Side-chain swaps in a minibinder against an IDEAL domain-containing protein

The target was an IDEAL domain-containing protein from Bacillales.

Target sequence: MRHASIQVRGLMVREEMDRYNAMMEVGLYLEEQGRHDLAWHVQREVDILILPAIERLKEKGRERDRENLRYMIDNGLLDDEDD

Starting binder sequence: GVPFIVRRVVNQVLAEHPEPAAVAQTADGRLHVLFYGRQPGVARVRDAIVRALTPVLAERGLTFTADMEDKTDDDGDRFTDIAIRVRPASEADQ

Predicted structure:
Amino acid sequence: MRHASIQVRGLMVREEMDRYNAMMEVGLYLEEQGRHDLAWHVQREVDILILPAIERLKEKGRERDRENLRYMIDNGLLDDEDD
Amino acid sequence: GVPFIVRRVVNQVLAEHPEPAAVAQTADGRLHVLFYGRQPGVARVRDAIVRALTPVLAERGLTFTADMEDKTDDDGDRFTDIAIRVRPASEADQ
């Protein structure tokens, strides 16, 4: 069974994802052609493109940490620092 | 900086991991795989990345490291960082 990368979909809206996939293919092609100078520029564009997705990932991490803490409080599962 | 093939291999490994991660390169030329919030199984993902990258980079004459560390950024967001650095295999002997 093949799983699509959830990181790409969870980090990016459709237009960002389509551009990301295109940039990845272009960068790989340029690198295989020995054009590391051009591939480097594509890498920078990829890094810029994903910045909004990184902010979304941080928010997901905050939500996860809040949910874990709430679960522990509700179930009396706090760490070594009881009460 | 790391070759583009590294990003492809890492993304393929991350497709098997249930929680989202970011893959970004910093100015120091390392590729970072970032897992925000405390997540189980990040060490297993790091090991899978190492297994997947080893043959791909070796056939290209490259070696690498993949250092895992728990960090907090300036905004107070906690994350686990897998920092990947790639070097020519000949330089690793120096």
């Amino acid at each position: 069974m093949r799983h699509a990368s959830i990181q790409v979909r969870g980090l990016m809206v459709r237009e960002e994802m389509d551009r990301y996939n295109a940039m990845m293919e272009v960068g790989l092609y340029l690198e295989e052609q020995g054009r590391h100078d051009l591939a480097w520029h594509v890498q920078r564009e990829v890094d810029i493109l994903i910045l909004p997705a990184i902010e979304r990932l941080k928010e997901k991490g905050r939500e996860r940490d809040r949910e874990n803490l709430r679960y522990m409080i509700d179930n009396g599962l706090l760490d070594d620092e009881d009460d | 900086g790391v070759p583009f093939i590294v990003r492809r291999v890492v993304n393929q490994v991350l497709a098997e991991h249930p929680e989202p991660a970011a893959v970004a390169q910093t100015a120091d030329g390392r590729l970072h795989v970032l897992f925000y919030g405390r997540q189980p199984g990040v060490a297993r993902v790091r090991d899978a990345i190492v297994r997947a990258l080893t043959p791909v980079l070796a056939e290209r004459g490259l070696t690498f490291t993949a250092d895992m560390e728990d960090k907090t950024d300036d905004d107070g967001d906690r994350f686990t960082d897998i920092a990947i650095r790639v070097r020519p295999a000949s330089e690793a002997d120096q």

Every structure and effect reported here came from computational prediction, not from measurement.

Candidate 1. Note on Gly1→Asn and Phe4→Met: predicted binding went up from the starting design. Binder Gly1 had no stable partner, whereas Asn1 rested against target Trp40 and hydrogen-bonded to it. In the binder's first helix, the flexible Met4 kept phenylalanine's contacts with target Met24, Gly27, Leu28 and Gln43, gave up Ala39 and Val42, and added packing against Glu31. Either swap could have supplied the gain, and both entered the current lead.

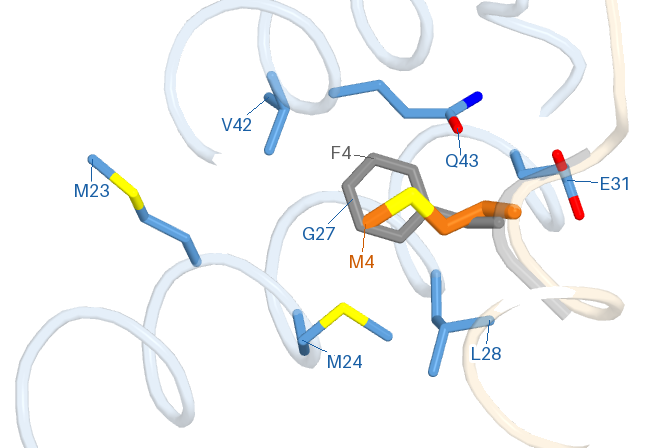
Phe4→Met beside target Met24, Gly27, Leu28, Glu31 and Gln43, with the old side chain gray, the new one orange and target residues blue. Each close-up shows one of several predicted models, with close polar atoms joined by dashes; the text counts only contacts that most of the models share.

Candidate 2. With Leu14→Trp and Tyr36→Asn, the binder's modelled hold on the target loosened sharply. Binder Leu14, in the first helix, had only grazed target Gln7, while Tyr36, on the second strand, had lain against target Leu57 and Lys58. No reliable placement emerged for this candidate. Added bulk at 14 or the missing ring at 36 may have been responsible. Neither swap was kept.

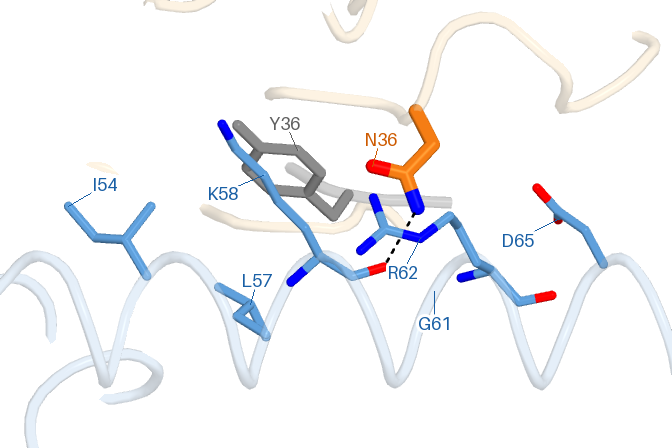
Tyr36→Asn with target Ile54, Leu57, Lys58 and Gly61.

Candidate 3. Arg8→Tyr and Ala21→Tyr made for a looser predicted binder than the current lead. Binder helix position 8 lost its contact with target Leu28. Loop residue 21, previously at the margin, now packed against and hydrogen-bonded to target Arg9. The binder shifted, pairing its backbone with target Ser5, Gln7 and Arg9 but releasing Trp40 and a bond to Gln43. The new bonds apparently did not repay those losses, and the pair was dropped.

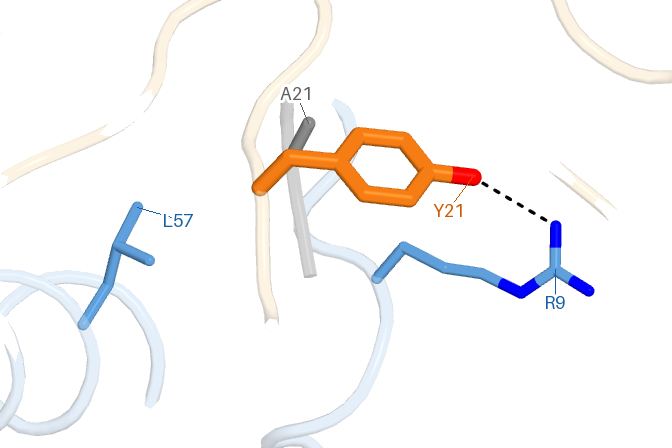
Ala21→Tyr with target Arg9 and Leu57, the old binder overlaid on the new pose.

Candidate 4. With Arg8→Lys and Ala22→Gly, the binder appeared in the prediction to bind far less tightly. Binder Arg8 had leaned on target Leu28, and loop residue Ala22 on target Ile54; the new arrangement was too uncertain to read. Lysine preserved the charge, while glycine removed a methyl group and freed the backbone, a plausible but unisolated cause. The current lead stood.

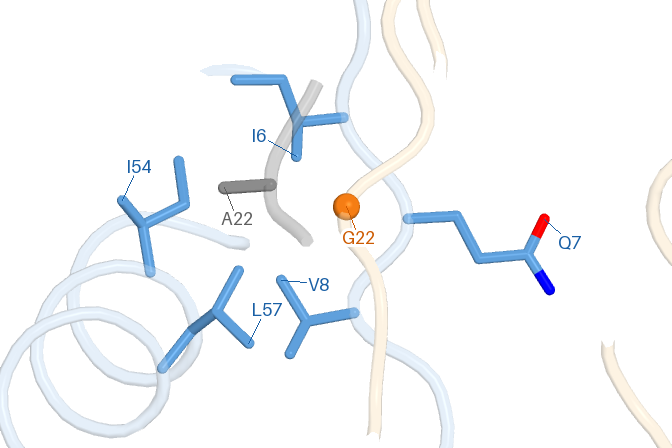
Ala22→Gly with target Gln7, Val8, Ile54 and Leu57.

Candidate 5. The entry for Pro18→Asn and Pro20→His was a predicted regression from the current lead. In this binder loop, position 18 lost a faint contact with target Gln7, and His20 met target Gly10 and Leu11 where proline had covered Gln7, Leu11 and Leu57. The binder moved, and its first two residues let go of target Trp40 and Gln43. Removing two prolines may have relaxed a useful loop shape. Both swaps were discarded.

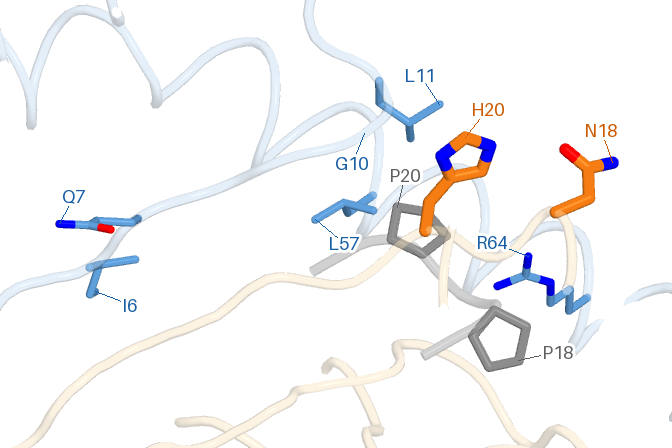
Pro20→His and Pro18→Asn with target Gln7, Gly10, Leu11 and Leu57.

Candidate 6. Ala24→His: computed binding deteriorated versus the current lead. On the binder's first strand, alanine had just reached target Asp47 and Ile50. Histidine instead lay against target Ala4 and Ile6 in a displaced pose, which gained contacts with Gln7 and Arg9 but lost Trp40 and a bond to Gln43. The ring probably did not fit where the methyl group had, so alanine stayed.

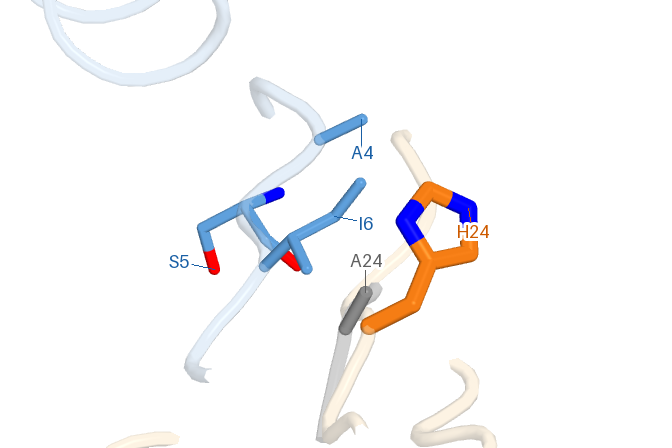
Ala24→His with target Ala4, Ser5 and Ile6, the old binder overlaid on the new pose.

Candidate 7. Note on Pro20→Lys: predicted binding went down steeply. The binder's loop proline had nestled against target Gln7, Leu11 and Leu57, and the lysine version could not be placed with confidence. In this pose, a flexible, charged side chain was probably a poor substitute for a compact ring beside two leucines. The swap was rejected.

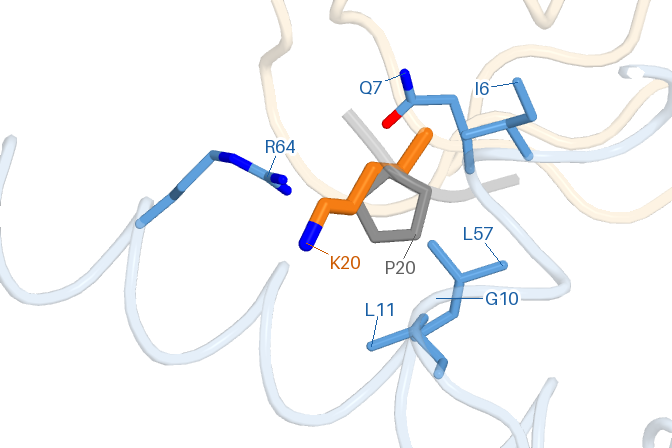
Pro20→Lys with target Gln7, Leu11, Leu57 and Arg64.

Candidate 8. With Gln39→Ile and Asp77→Lys, the binder's computed hold loosened greatly. Binder loop residue Gln39 had rested on target Arg64, and Asp77, on the fourth strand, had contacted target Lys58 and formed a salt bridge with Arg62. No dependable pose remained. Reversing the charge beside two basic residues could have caused repulsion, although Ile39 may have contributed. Neither swap went forward.

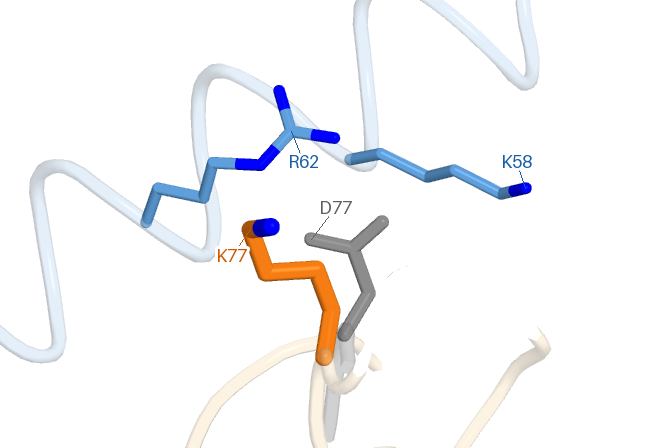
Asp77→Lys with target Lys58 and Arg62, the variant overlaid on the earlier pose.

Candidate 9. Arg7→His and His17→Leu likely made a looser binder than the current lead, going by the prediction. From the binder's first helix, Arg7 had touched target Met24, hydrogen-bonded to Gln43 and paired with Asp47. The shorter, mostly neutral histidine only brushed target Gln7, while binder loop position 17 lost its own light contact with that residue. The pose shifted, plausibly for want of arginine's reach and charge, and the pair was set aside.

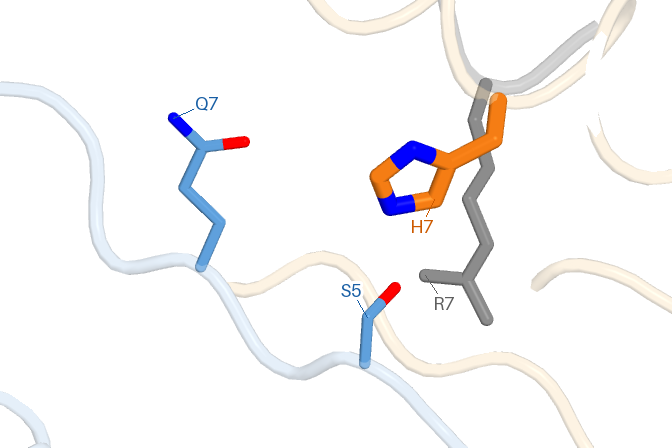
Arg7→His with target Ser5 and Gln7, the old binder overlaid on the new pose.

Candidate 10. With Leu34→Gly and Asp77→Glu, the modelled binder appeared to bind much less tightly. Binder Leu34 had scarcely met target Leu57, whereas Asp77 had bridged to target Arg62. The candidate gave no trustworthy pose. Glycine may have destabilized the second strand, or the longer acid may have suited the bridge poorly despite its unchanged charge. The current lead was retained.

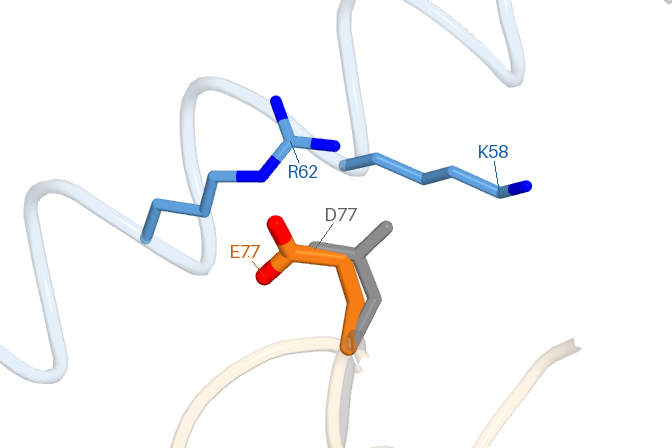
Asp77→Glu with target Lys58 and Arg62, the variant overlaid on the earlier pose.

Candidate 11. The entry for Ala21→Asp and Tyr36→Ile was a large predicted regression from the current lead. Binder Ala21 had skimmed target Gln7, Val8 and Leu57, and Tyr36 had covered target Leu57 and Lys58. New contacts could not be assigned reliably. Branched isoleucine may have been a poor replacement for a flat ring, but this candidate did not separate the swaps, and it was dropped.

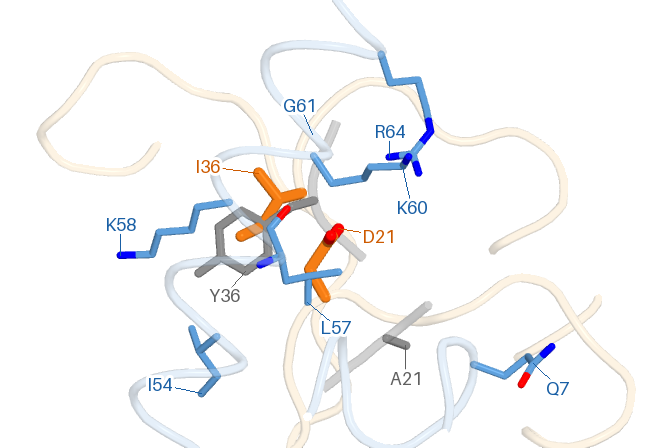
Tyr36→Ile and Ala21→Asp with target Leu57, Lys58, Lys60 and Arg64, the variant overlaid on the earlier pose.

Candidate 12. Met4→Phe and Tyr36→Pro: predicted binding deteriorated versus the current lead. The restored binder Phe4 reached more of the target, adding Ala39, Val42 and Val46. Binder Pro36 kept target Leu57 but lost Lys58 and the backbone hydrogen bond to Arg64. As the pose shifted, binder Pro20 and Ala22 also left target Leu57 and Ile54. Proline, generally a poor fit for strands, may have distorted this one. Met4 and Tyr36 stayed.

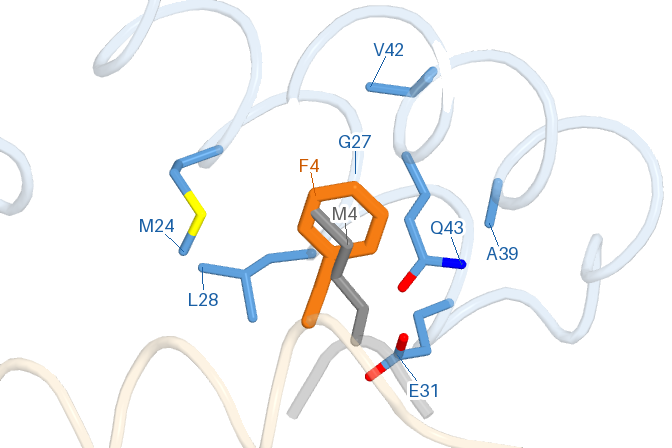
Met4→Phe with target Met24, Leu28, Ala39, Val42 and Gln43.

Candidate 13. Note on Pro3→Ser and Gly37→Ser: computed binding went far down. Both binder loop residues had been peripheral, Pro3 near target Glu31 and Gln43, and Gly37 near target Gly61, Arg64 and Asp65. The complex became uncertain, which those light contacts did not explain. The backbone shapes peculiar to proline and glycine may have mattered, and both residues were retained.

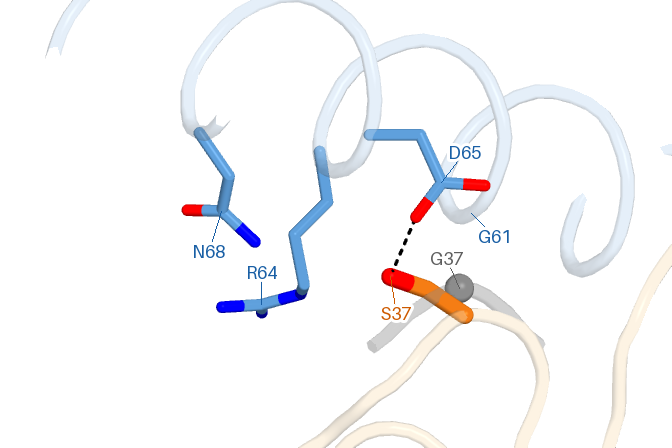
Gly37→Ser with target Gly61, Arg64, Asp65 and Asn68.

Candidate 14. With Tyr36→Phe and Asp77→Leu, the binder's predicted hold loosened severely. No convincing pose was found. Binder Phe36 preserved the ring that had met target Leu57 and Lys58, lacking only the hydroxyl, while Leu77 could not form a salt bridge with target Arg62. The lost charge seemed the likelier cause, though a role for the hydroxyl was not excluded. Neither swap was adopted.

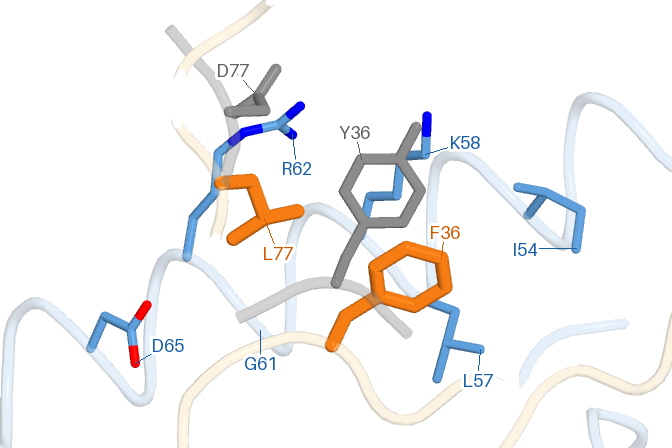
Tyr36→Phe and Asp77→Leu with target Leu57, Lys58, Arg62 and Asp65.

Candidate 15. Ala21→Asp and Val23→Tyr made for a tighter predicted binder than the current lead. Both positions had been marginal. Binder Asp21 now formed salt bridges with target Arg9, Lys60 and Arg64, and Tyr23, on the first strand, lay across the target's nonpolar Leu11, Ile50, Ala53, Ile54 and Leu57. Binder Thr26 gained target Gln43 and Asp47, while binder Pro20 and Ala22 lost packing. Charge pairing and burial could each have helped, and both swaps joined the current lead. Aspartate's presence here suggested that Ile36 had been the trouble in candidate 11.

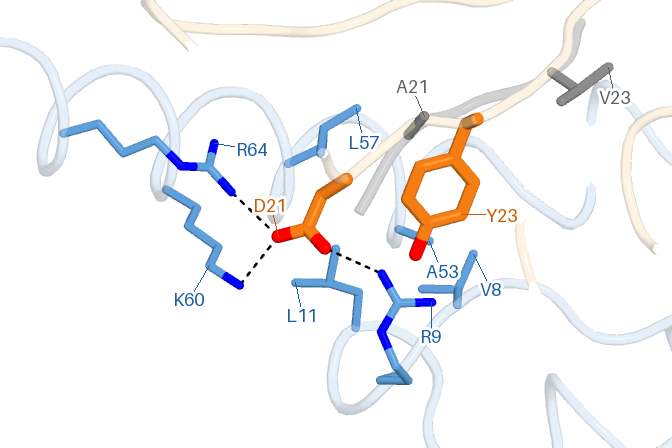
Val23→Tyr and Ala21→Asp with target Arg9, Leu11, Ala53, Leu57, Lys60 and Arg64.

Candidate 16. With Pro20→Phe and Gln25→Lys, the modelled binder appeared to bind more tightly. Binder position 20 only grazed target Arg9 before and after, so its proline had perhaps become dispensable. On the first strand, Lys25 kept glutamine's contact with target Ile54 and added Leu51 and Asp47, a setting that could suit a long chain with a positive tip. Binder Tyr23 also gained a hydrogen bond to the backbone of target Met12. Both swaps were carried forward, their shares unresolved.

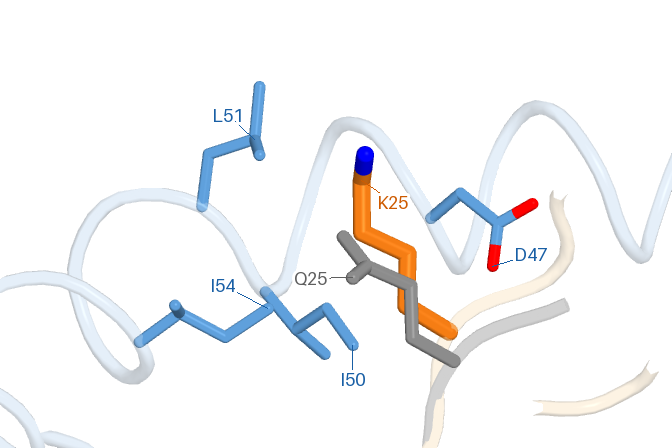
Gln25→Lys with target Asp47, Ile50, Leu51 and Ile54.

Candidate 17. The entry for Arg7→Ala was a computed regression from the current lead. Binder Ala7 retained nothing of arginine's packing against target Met24 and Val46, its hydrogen bond to Gln43 or its salt bridge with Asp47. The binder slid, and its Met4 left target Met24 and Gly27. This lone swap supported the idea that Arg7 anchored the helix, and arginine stayed.

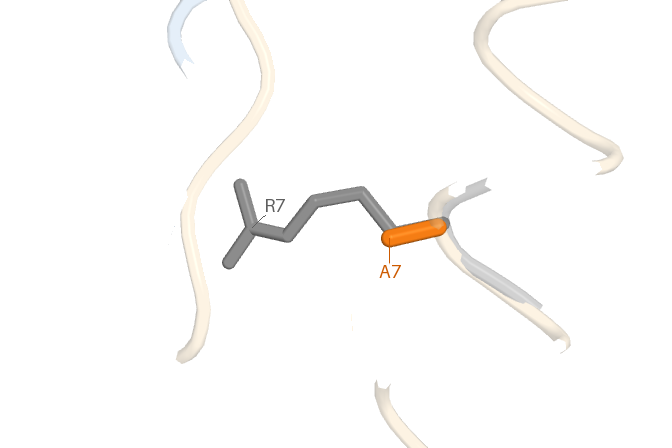
Arg7→Ala, the old binder overlaid on the new pose, with no target residue near enough to draw.

Candidate 18. Tyr36→Asp and Asp77→Glu: predicted binding deteriorated sharply versus the current lead. Binder Asp36 hardly reached target Leu57 and lost Lys58 and Arg64, while Glu77 still bridged to target Arg62. In the altered pose, binder Tyr23 traded target Leu11 and Met12 for Ile54. The surviving bridge pointed toward the lost ring as the larger cost, without proving it. Both swaps were rejected.

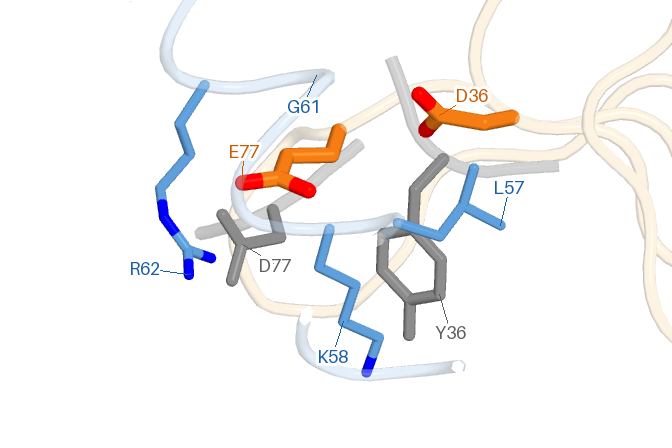
Tyr36→Asp and Asp77→Glu with target Leu57, Lys58, Gly61 and Arg62.

Candidate 19. Note on Tyr23→Val: predicted binding went up. In the current lead, binder Tyr23 had hydrogen-bonded to the target backbone at Arg9, Leu11 and Met12 and touched Ala53. Valine instead settled against Ile50, Ala53, Ile54 and Leu57 on the target helix, though binder Lys25 lost target Asp47 and Leu51. Compact nonpolar packing apparently outweighed the hydrogen bonds. The same valine had been marginal before positions 20, 21 and 25 changed, suggesting that its value depended on its neighbors. The reversion was kept.

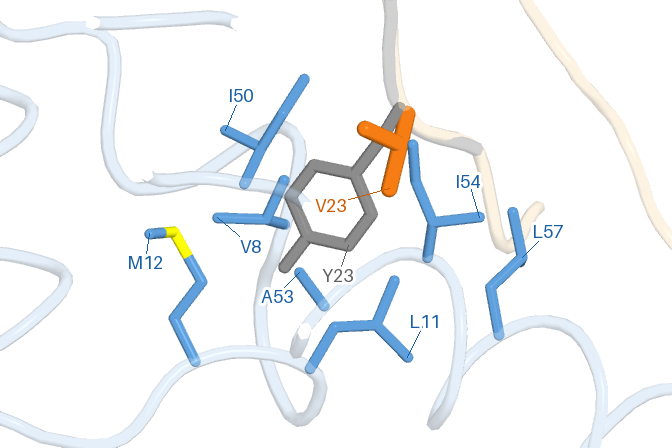
Tyr23→Val with target Leu11, Met12, Ile50, Ala53, Ile54 and Leu57.

Candidate 19 was the best design overall, carrying Gly1→Asn, Phe4→Met, Pro20→Phe, Ala21→Asp and Gln25→Lys. Its interface was confidently modelled, and its predicted binding was far better than at the start.

Final binder sequence: NVPMIVRRVVNQVLAEHPEFDAVAKTADGRLHVLFYGRQPGVARVRDAIVRALTPVLAERGLTFTADMEDKTDDDGDRFTDIAIRVRPASEADQ

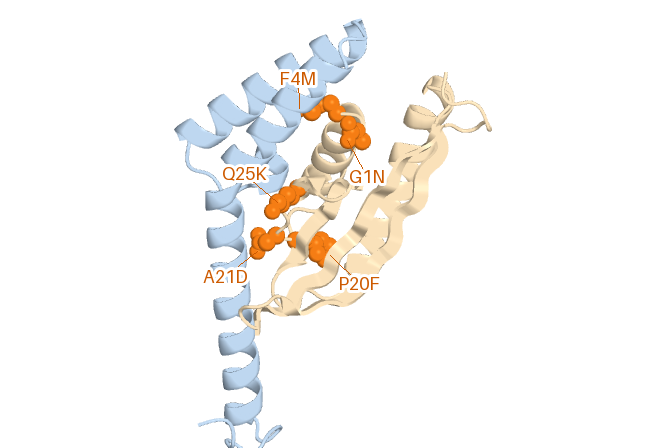
The whole final complex, with the target pale blue, the binder pale orange and side chains that differ from the start as orange spheres.

The predictions favored a binder that covered the nonpolar patches on the target's helices and matched the charges around them. Near the binder's N-terminus, that meant Asn1 against target Trp40, a hydrophobic residue at 4 against target Met24, Gly27 and Leu28, and a long, positive arginine at 7 reaching target Gln43 and Asp47. Further along, they favored a compact valine at binder position 23 on target Ile50, Ala53, Ile54 and Leu57, a small residue at 24, and the long chain of Lys25 over target Ile54. Binder Tyr36 supplied a ring against target Leu57 and Lys58. The target's basic stretch was best met by acids, with binder Asp21 facing target Lys60 and Arg64, Asp73 facing Lys58, and Asp77 facing Arg62.

Single swaps in the binder argued against shortening Arg7, placing histidine at 24, or introducing lysine at 20 while that position lay against the target's leucines. Every candidate that replaced binder Arg8, Tyr36 or Asp77 was also predicted to bind less well, even with conservative substitutes, although each carried a second swap. With the same caution, the predictions disfavored putting glycine or proline into the second strand and replacing loop residues Pro3 and Gly37. Extra contacts with the target's N-terminal segment brought no predicted gain when they came with a shift of the binder away from its established pose.